# Fitting a helical minibinder to a STAS/SEC14 domain

How do you cover a greasy patch of protein when polar and charged groups sit right beside it? This site, on a STAS/SEC14 domain-containing protein from Sphingomonadales, sets leucines, valine and proline among glutamines, a histidine, a glutamate and arginines. A binder has to shield the hydrocarbon from water while leaving the polar groups either solvated or paired.

The target sequence is: MPHSVSHSIQFDAERKLLDLRIGGLVSPEDAAWIGEELRAAIRALGPDVGKHVTLYDASGVHVVPQETVELIKSTLDNPAVRALWARKVAFVVSTALARLQAQRLREVRPDIGIFDDRAEAIAWLMEE

The starting design, a 93-residue minibinder, is: MKKEKRRLTLREIPKEIKDILDNGNADDLTKEEIKYYVEFLKEEMFESPDDKDGRKDLKEIFEEFKKKFDSETSPSEMLELIYSFLEEILRSN

Predicted structure:
């Protein structure tokens, strides 16, 4: 079934790394659904919640609707979601526009890392 | 100032669009994605409720651009219009 969004979520227990890959056009509804899947994976970490790091590899995304950016911002600012925040978060982006949209998320979480190289993002996430 | 920082950040977009056009990659973007570029730009230019010191001709320039943009059906021509629009509004520095 060809659609505009694709994604995968993997967890590397040794590195405590949640590895999200996402591509295509991410509607607000897609972002909400993927976000719920991600939070379920985070809750499964139990006492390791907050000790994990999260990679959002969005190199396959050219741009998102502005409503998607606003949904992600409001979701991050929700107290129940804030309780699940990773120790560090990195985005990998491949377009200037996607980078600017990711930068808007820093209005809620200022310490988000934004990279154009996946390996660099992972290395940064592993730093203490 | 925030407006000046946003304009400096926006300068990367026309460089990227030109690279896409020069390399023949316009069809890597769907028409819907290209329209979201315009949505983002509109918000960045006209978002502030306190933008009373904004460039008066920006609204007129945007409306003229939008008229042409809305009539296009080709990704490359849509991107050309966005590029020309950005070059015009960013020249005044």
């Amino acid at each position: 079934m060809p659609h505009s969004v694709s994604h995968s979520i993997q967890f590397d227990a040794e590195r405590k790394l949640l590895d999200l890959r996402i591509g295509g056009l991410v509607s607000p509804e897609d972002a909400a659904w993927i976000g719920e899947e991600l939070r379920a994976a985070i809750r499964a970490l139990g006492p390791d919640v907050g000790k994990h790091v999260t990679l959002y590899d969005a190199s396959g995304v050219h741009v998102v609707p502005q409503e998607t950016v606003e949904l992600i911002k409001s979701t991050l600012d929700n107290p129940a979601v804030r309780a699940l925040w990773a120790r560090k978060v990195a985005f990998v982006v491949s377009t200037a526009l996607a980078r600017l949209q990711a930068q808007r998320l820093r209005e809620v979480r200022p310490d988000i890392g934004i990279f154009d190289d996946r390996a660099e993002a992972i290395a940064w996430l592993m730093e203490e | 100032m925030k407006k000046e920082k946003r304009r400096l950040t926006l300068r990367e977009i026309p460089k990227e669009i030109k690279d896409i056009l020069d390399n023949g990659n316009a069809d890597d973007l769907t028409k819907e994605e290209i329209k979201y570029y315009v949505e983002f730009l509109k918000e960045e230019m006209f978002e502030s409720p306190d933008d009373k010191d904004g460039r008066k001709d920006l609204k007129e320039i945007f409306e003229e651009f939008k008229k042409k943009f809305d009539s296009e059906t080709s990704p490359s021509e849509m991107l050309e219009l966005i590029y020309s629009f950005l070059e015009e509004i960013l020249r005044s520095n």

All structures here are computer models, and every effect on binding is predicted from them rather than measured.

The binder's first helix lies against the target helix running from A96 to R104. Its second helix reaches from there to the target loops carrying L25, H62, V63 and P65. Each step mutates the working design, meaning the best so far, and is compared with it.

## Where the two helices meet the target

What does Y37I+E39D do to the second helix? Binder Y37 rests on target V63 and L97, while E39 lies against target Q66 and hydrogen-bonds to its backbone. The pair is predicted to diminish binding sharply. I37 keeps only L97, and D39 has no lasting contact. Both side chains are shorter, so lost reach is a plausible cause, though their shares cannot be separated.

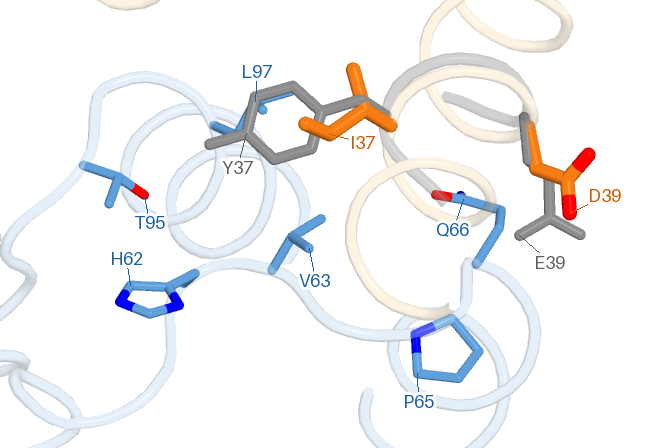
Y37I+E39D near target V63, Q66 and L97, with old side chains in gray, new ones in orange and target residues in blue. Here and below, any dashes link polar atoms that lie close in one sampled model; a bond that most other predictions lack is treated as absent in the text.

How does the interface take two tryptophans, E12W+F40W? Binder E12 forms a salt bridge with target R99, and F40 sits among target L97, L100 and Q101. Predicted affinity decreases steeply, and the model cannot place the binder reliably. Tryptophan cannot supply E12's charge, and its double ring may crowd the space around F40.

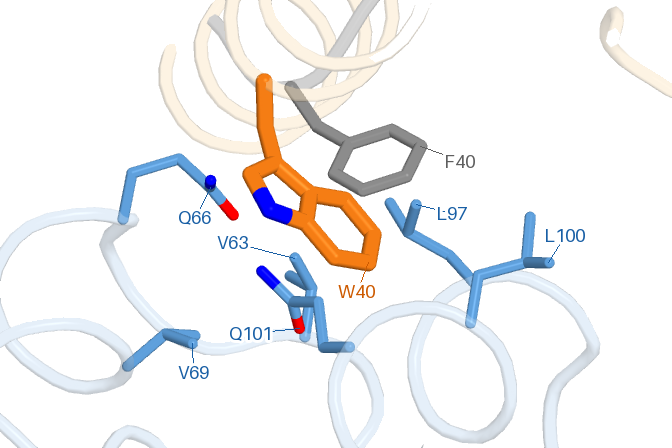
F40W, laid onto the earlier pose, among target L97, L100 and Q101.

What about E16D+Y37R? Binder E16 touches target T95 and A96 and hydrogen-bonds to the A96 backbone, while Y37 covers V63 and L97. Computed binding goes far down, with no dependable pose. Aspartate may fall short of the backbone, or arginine may bring charge onto a nonpolar surface.

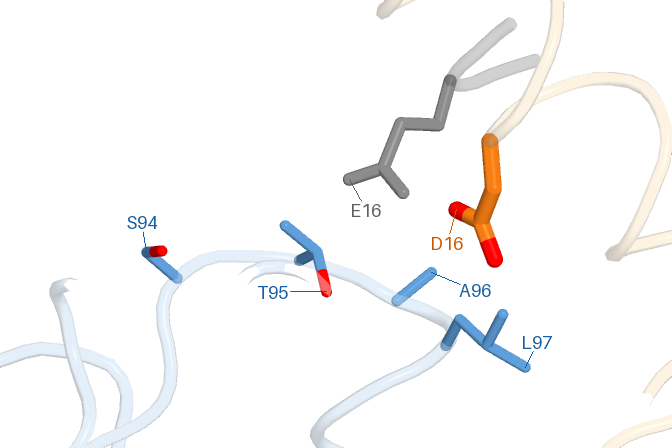
E16D, overlaid on the earlier pose, beside target T95, A96 and L97.

What happens with I13A, which trims a first-helix residue lying on target L100? Predicted affinity decreases greatly, and the binder's placement becomes uncertain. Alanine's lone methyl group probably leaves a gap where isoleucine helped keep water off the target helix.

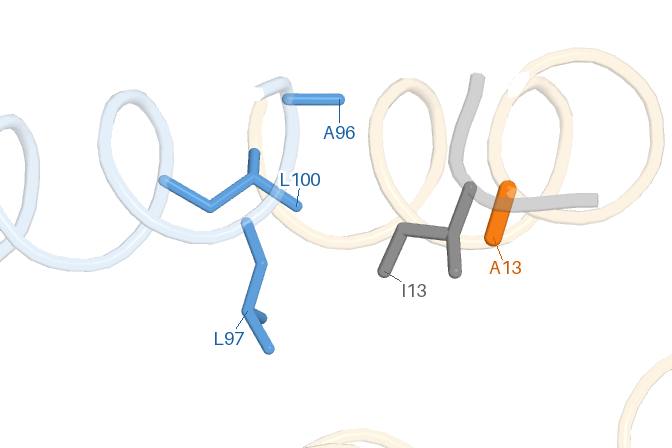
I13A, set on the earlier pose, near target A96, L97 and L100.

## Around the loops and across the site

How does E32Q+Y37I fare? Binder E32 leans on target L25, and Y37 spans V63 and L97. Computed binding goes down. Q32 only grazes L25, and I37 again misses V63, although binder E16 gains a hydrogen bond to the target's L97 backbone. Thinner coverage of the loops may be responsible. The loss is milder than with Y37I+E39D, so the accompanying mutation seems to matter.

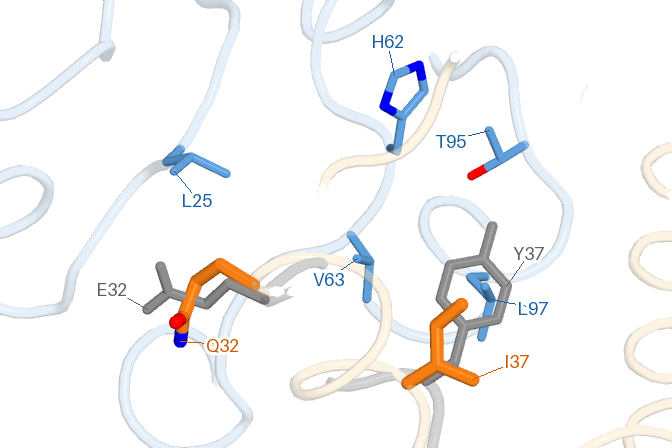
E32Q+Y37I with target L25, V63 and L97.

Where does E16Q+L29V lead? Binder E16 holds the backbone of target A96, and L29, in a binder loop, rests against target H62. The combination is predicted to diminish binding severely, and no clear pose emerges. Glutamine is a weaker hydrogen-bond acceptor than glutamate, and valine is shorter than leucine. Either could contribute.

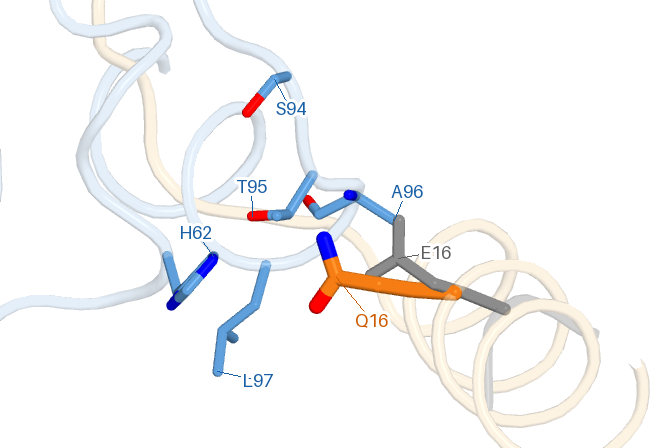
E16Q, laid onto the earlier pose, with target T95, A96 and H62.

What if two charges are reversed, with E33R+E43R? Binder E33 hydrogen-bonds to target H62 and touches V63. E43 hydrogen-bonds to target Q66 but sits near the like charge of target E70. Predicted affinity decreases heavily, leaving the docking unresolved. R43 might have suited E70, but it could also repel nearby target R104, and R33 cannot accept a hydrogen bond as glutamate does.

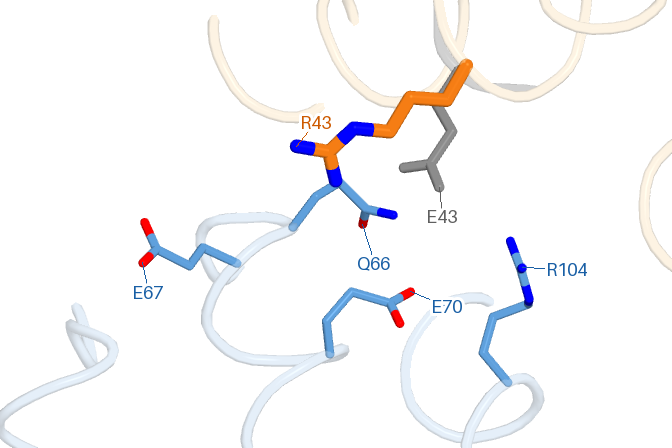
E43R, overlaid on the earlier pose, near target Q66, E70 and R104.

And L29T, a single change to the leucine lying against target H62? Computed binding goes down a long way, without a trustworthy pose. Threonine, like the valine tried earlier, is short and branches close to the backbone. Leucine's longer nonpolar arm may be needed to meet the histidine ring.

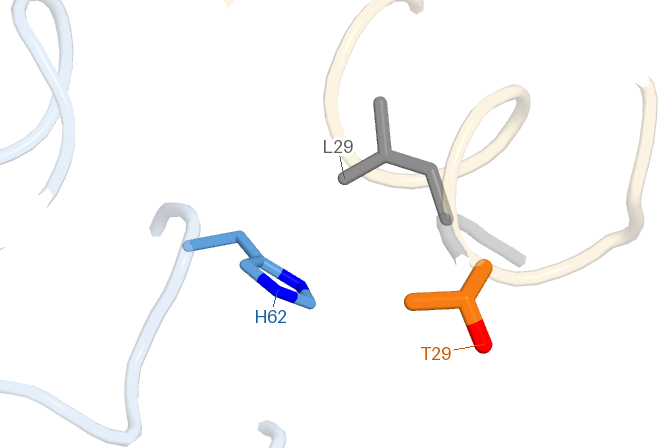
L29T, set on the earlier pose, beside target H62.

What follows from E32N, at the glutamate leaning on target L25? The mutation is predicted to diminish binding. N32 makes no persistent contact, and the neighbors rearrange: binder E33 takes up L25, while Y36 leaves it and touches target V64. Glutamine also loosened the L25 contact, so glutamate's charge may matter as well as its length.

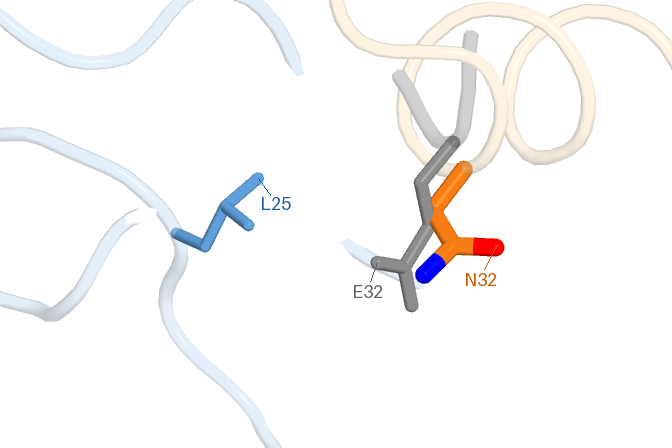
E32N next to target L25.

## The tyrosines and their neighbors

How do two leucines, E16L+Y36L, compare? Binder E16 bonds to the target's A96 backbone, and Y36 spreads over target L25, V63 and P65. Predicted affinity decreases markedly, and the binding mode is uncertain. Leucine's side chain cannot make that hydrogen bond, and it offers less surface than a tyrosine ring. Both losses are possible causes.

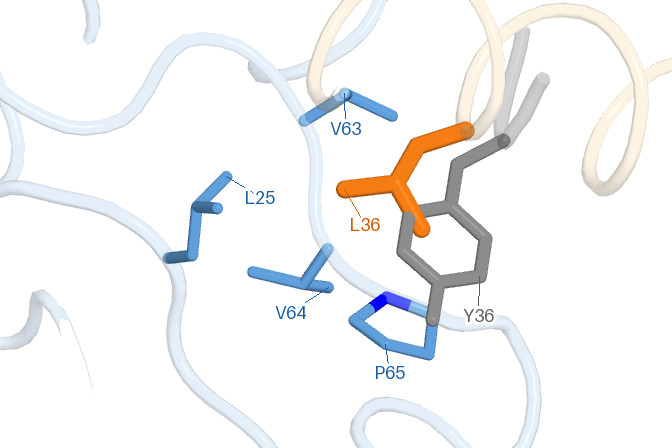
Y36L with target L25, V63, V64 and P65.

What does Y37F do, removing just the hydroxyl from the ring on target V63 and L97? Computed binding goes down drastically, and the model settles on no reliable arrangement. The contacts do not explain this. Y37 shows no hydrogen bond to the target, and E32Q+Y37I, which also lacks the hydroxyl, suffers less.

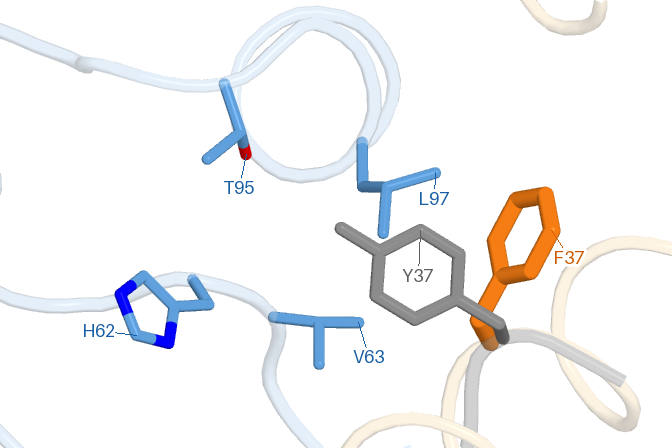
Y37F near target H62, V63, T95 and L97.

What comes of Y36D+E44L? Binder Y36 covers target L25, V63 and P65, while E44 forms a salt bridge with target R104. The pair is predicted to diminish binding greatly, with the pose left in doubt. It puts a charge against hydrocarbon and hydrocarbon against a charge, and either mismatch could be costly.

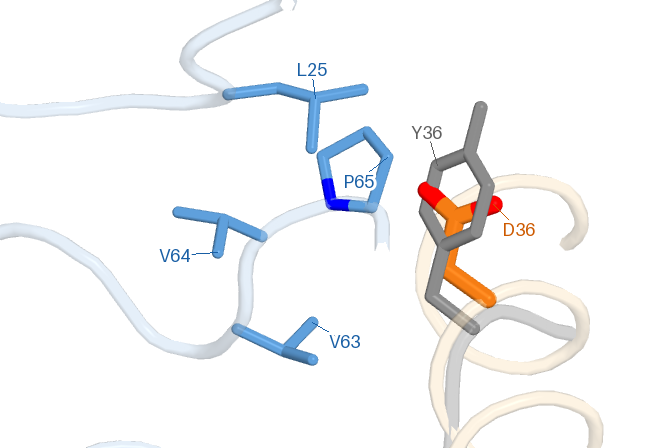
Y36D, laid onto the earlier pose, facing target L25, V63 and P65.

## From L100 and R104 to the loop patch

What is the effect of T9L, where the binder's threonine touches target L100? Predicted affinity increases, and this becomes the working design. L9 still meets L100, but binder K5 now joins it there, and binder L8 engages target A96 and R99. Leucine is more hydrophobic than threonine and favors helices more, so it may help this stretch settle against the target.

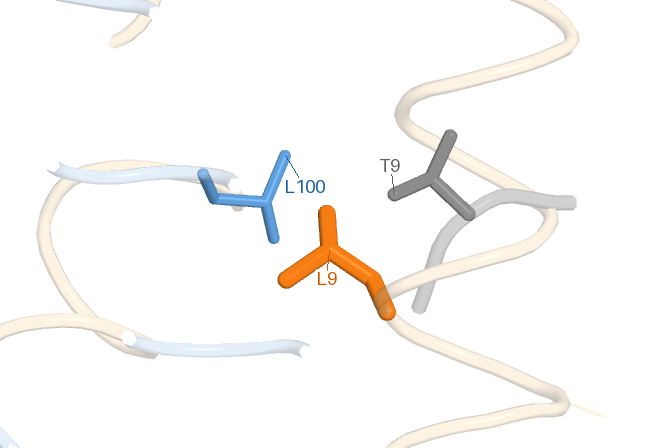
T9L beside target L100, with the old binder laid onto the new pose.

With L9 in place, how does Y36W change the ring's fit over target L25, V63 and P65? Computed binding goes down sharply. W36 keeps those partners and adds V64, but binder E39 and E43 lose their hydrogen bonds to target Q66. E43 also loses a salt bridge to target R104 that it makes in the working design. The larger ring probably nudges the helix out of position.

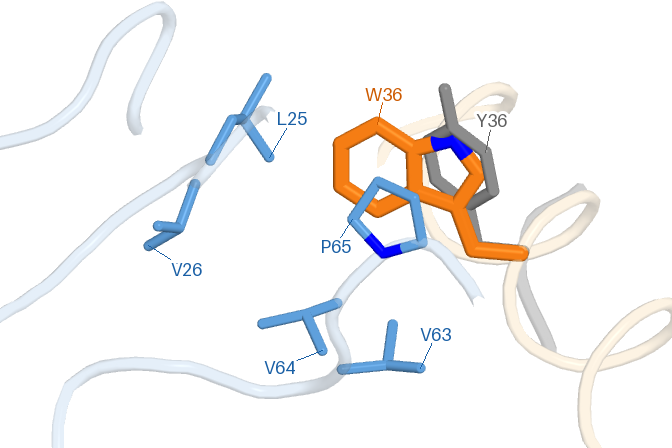
Y36W with target L25, V63, V64 and P65.

What about E43F+S48D? Binder E43 interacts with target Q66 and R104 while sitting close to E70, and S48, in a loop, has no regular partner. The pair is predicted to boost binding and joins T9L in the working design. F43 lies against Q66 and R104, and D48 forms a salt bridge with R104. Plausibly the ring removes the repulsion from E70 while aspartate takes over the charge pairing, but neither mutation is tested alone.

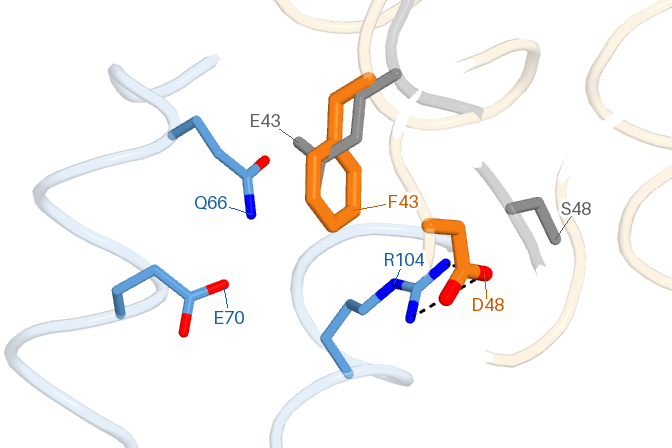
E43F+S48D with target Q66, E70 and R104.

How does this design respond to I13A+Y36W? Binder I13 now rests on target A96 and L97, and Y36 still covers L25, V63 and P65. Predicted affinity decreases steeply. A13 scarcely reaches its partners. W36 adds target V64, while binder E32 slips off L25 and both E33 and Y37 leave V63. Each mutation was unfavorable alone in an earlier design, so both probably contribute.

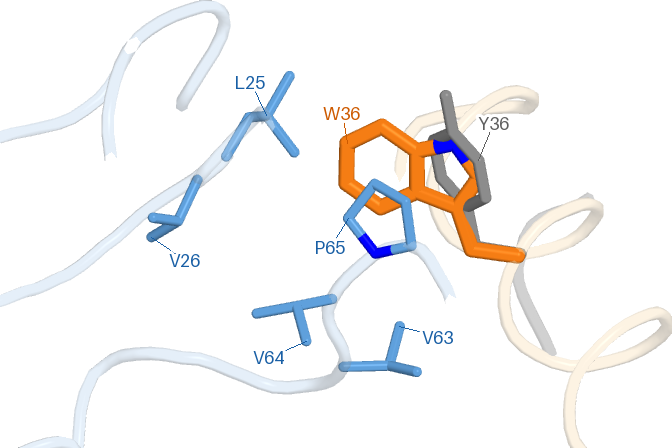
Y36W, from I13A+Y36W, near target L25, V63, V64 and P65.

What does L8Y do to a binder leucine nestled among target A96, R99 and L100? It is predicted to diminish binding by a wide margin. Y8 touches the same residues, and binder E33 even regains packing against target H62, so the contacts give no clear explanation. A rigid ring with a polar tip may simply fit less well.

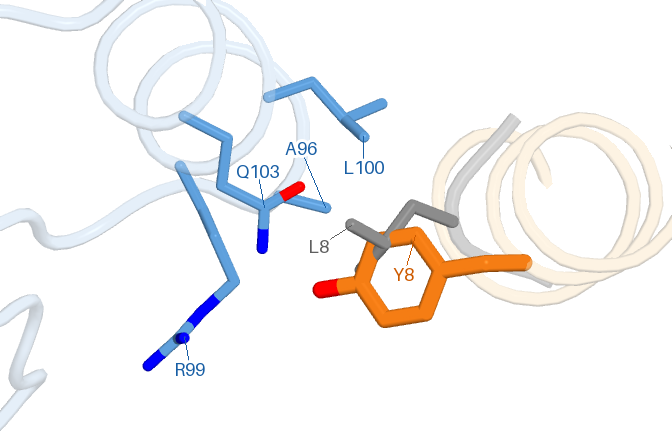
L8Y among target A96, R99, L100 and Q103.

And D28E+Y36W? Binder D28 only brushes target H62, while Y36 lies across L25, V63 and P65. Computed binding goes far down. E28 remains just as peripheral, and W36 again adds V64. Binder E32 loses target L25, and E39 loses its bond to the Q66 backbone. The echo of the other Y36W steps points to tryptophan as the likelier cause.

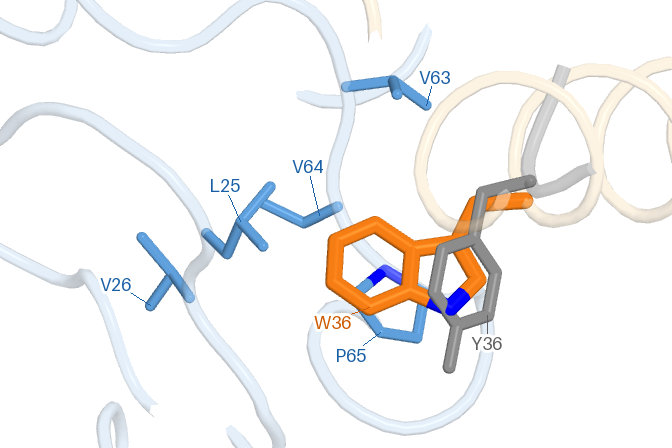
Y36W, from D28E+Y36W, against target L25, V63, V64 and P65.

## What this surface asks for

The best design carries T9L+E43F+S48D. Its predicted affinity is much higher than that of the start, and its interface is modelled with confidence.

Its sequence is: MKKEKRRLLLREIPKEIKDILDNGNADDLTKEEIKYYVEFLKFEMFEDPDDKDGRKDLKEIFEEFKKKFDSETSPSEMLELIYSFLEEILRSN

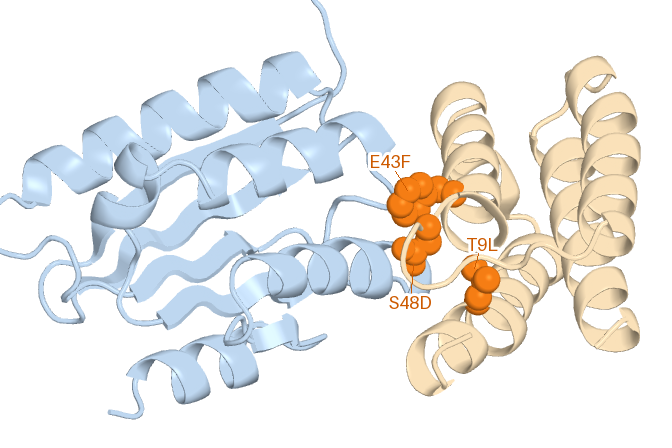
The final complex, with the target in pale blue, the binder in pale orange and the side chains that differ from the start as orange spheres.

Along the target's A96, L97 and L100, the predictions favor substantial aliphatic side chains, with binder L8 and I13 in contact and F40 adding a ring from the second helix. Leucine is also preferred to threonine at position 9. It is not among the final model's contacts, so its benefit may be indirect.

Over the target loops, they favor tyrosines at binder positions 36 and 37, leucine at 29 against H62, and glutamate at 32 against L25. The best design also keeps E16, E33 and E39, which hydrogen-bond to the target's A96 backbone, H62 and Q66 backbone respectively, though these are only ever mutated in pairs with other residues. Around target R104, the favored arrangement is a nonpolar ring at 43 with acids at 44 and 48.

The predictions argue against shortening I13, L29 or E32, against bulkier rings at 8 and 36, and against even dropping the hydroxyl at 37. Charges facing the nonpolar patches also look risky, on the evidence of paired mutations. Above all, they favor side chains that fit without displacing their neighbors, since touching more of the target does not by itself raise computed binding.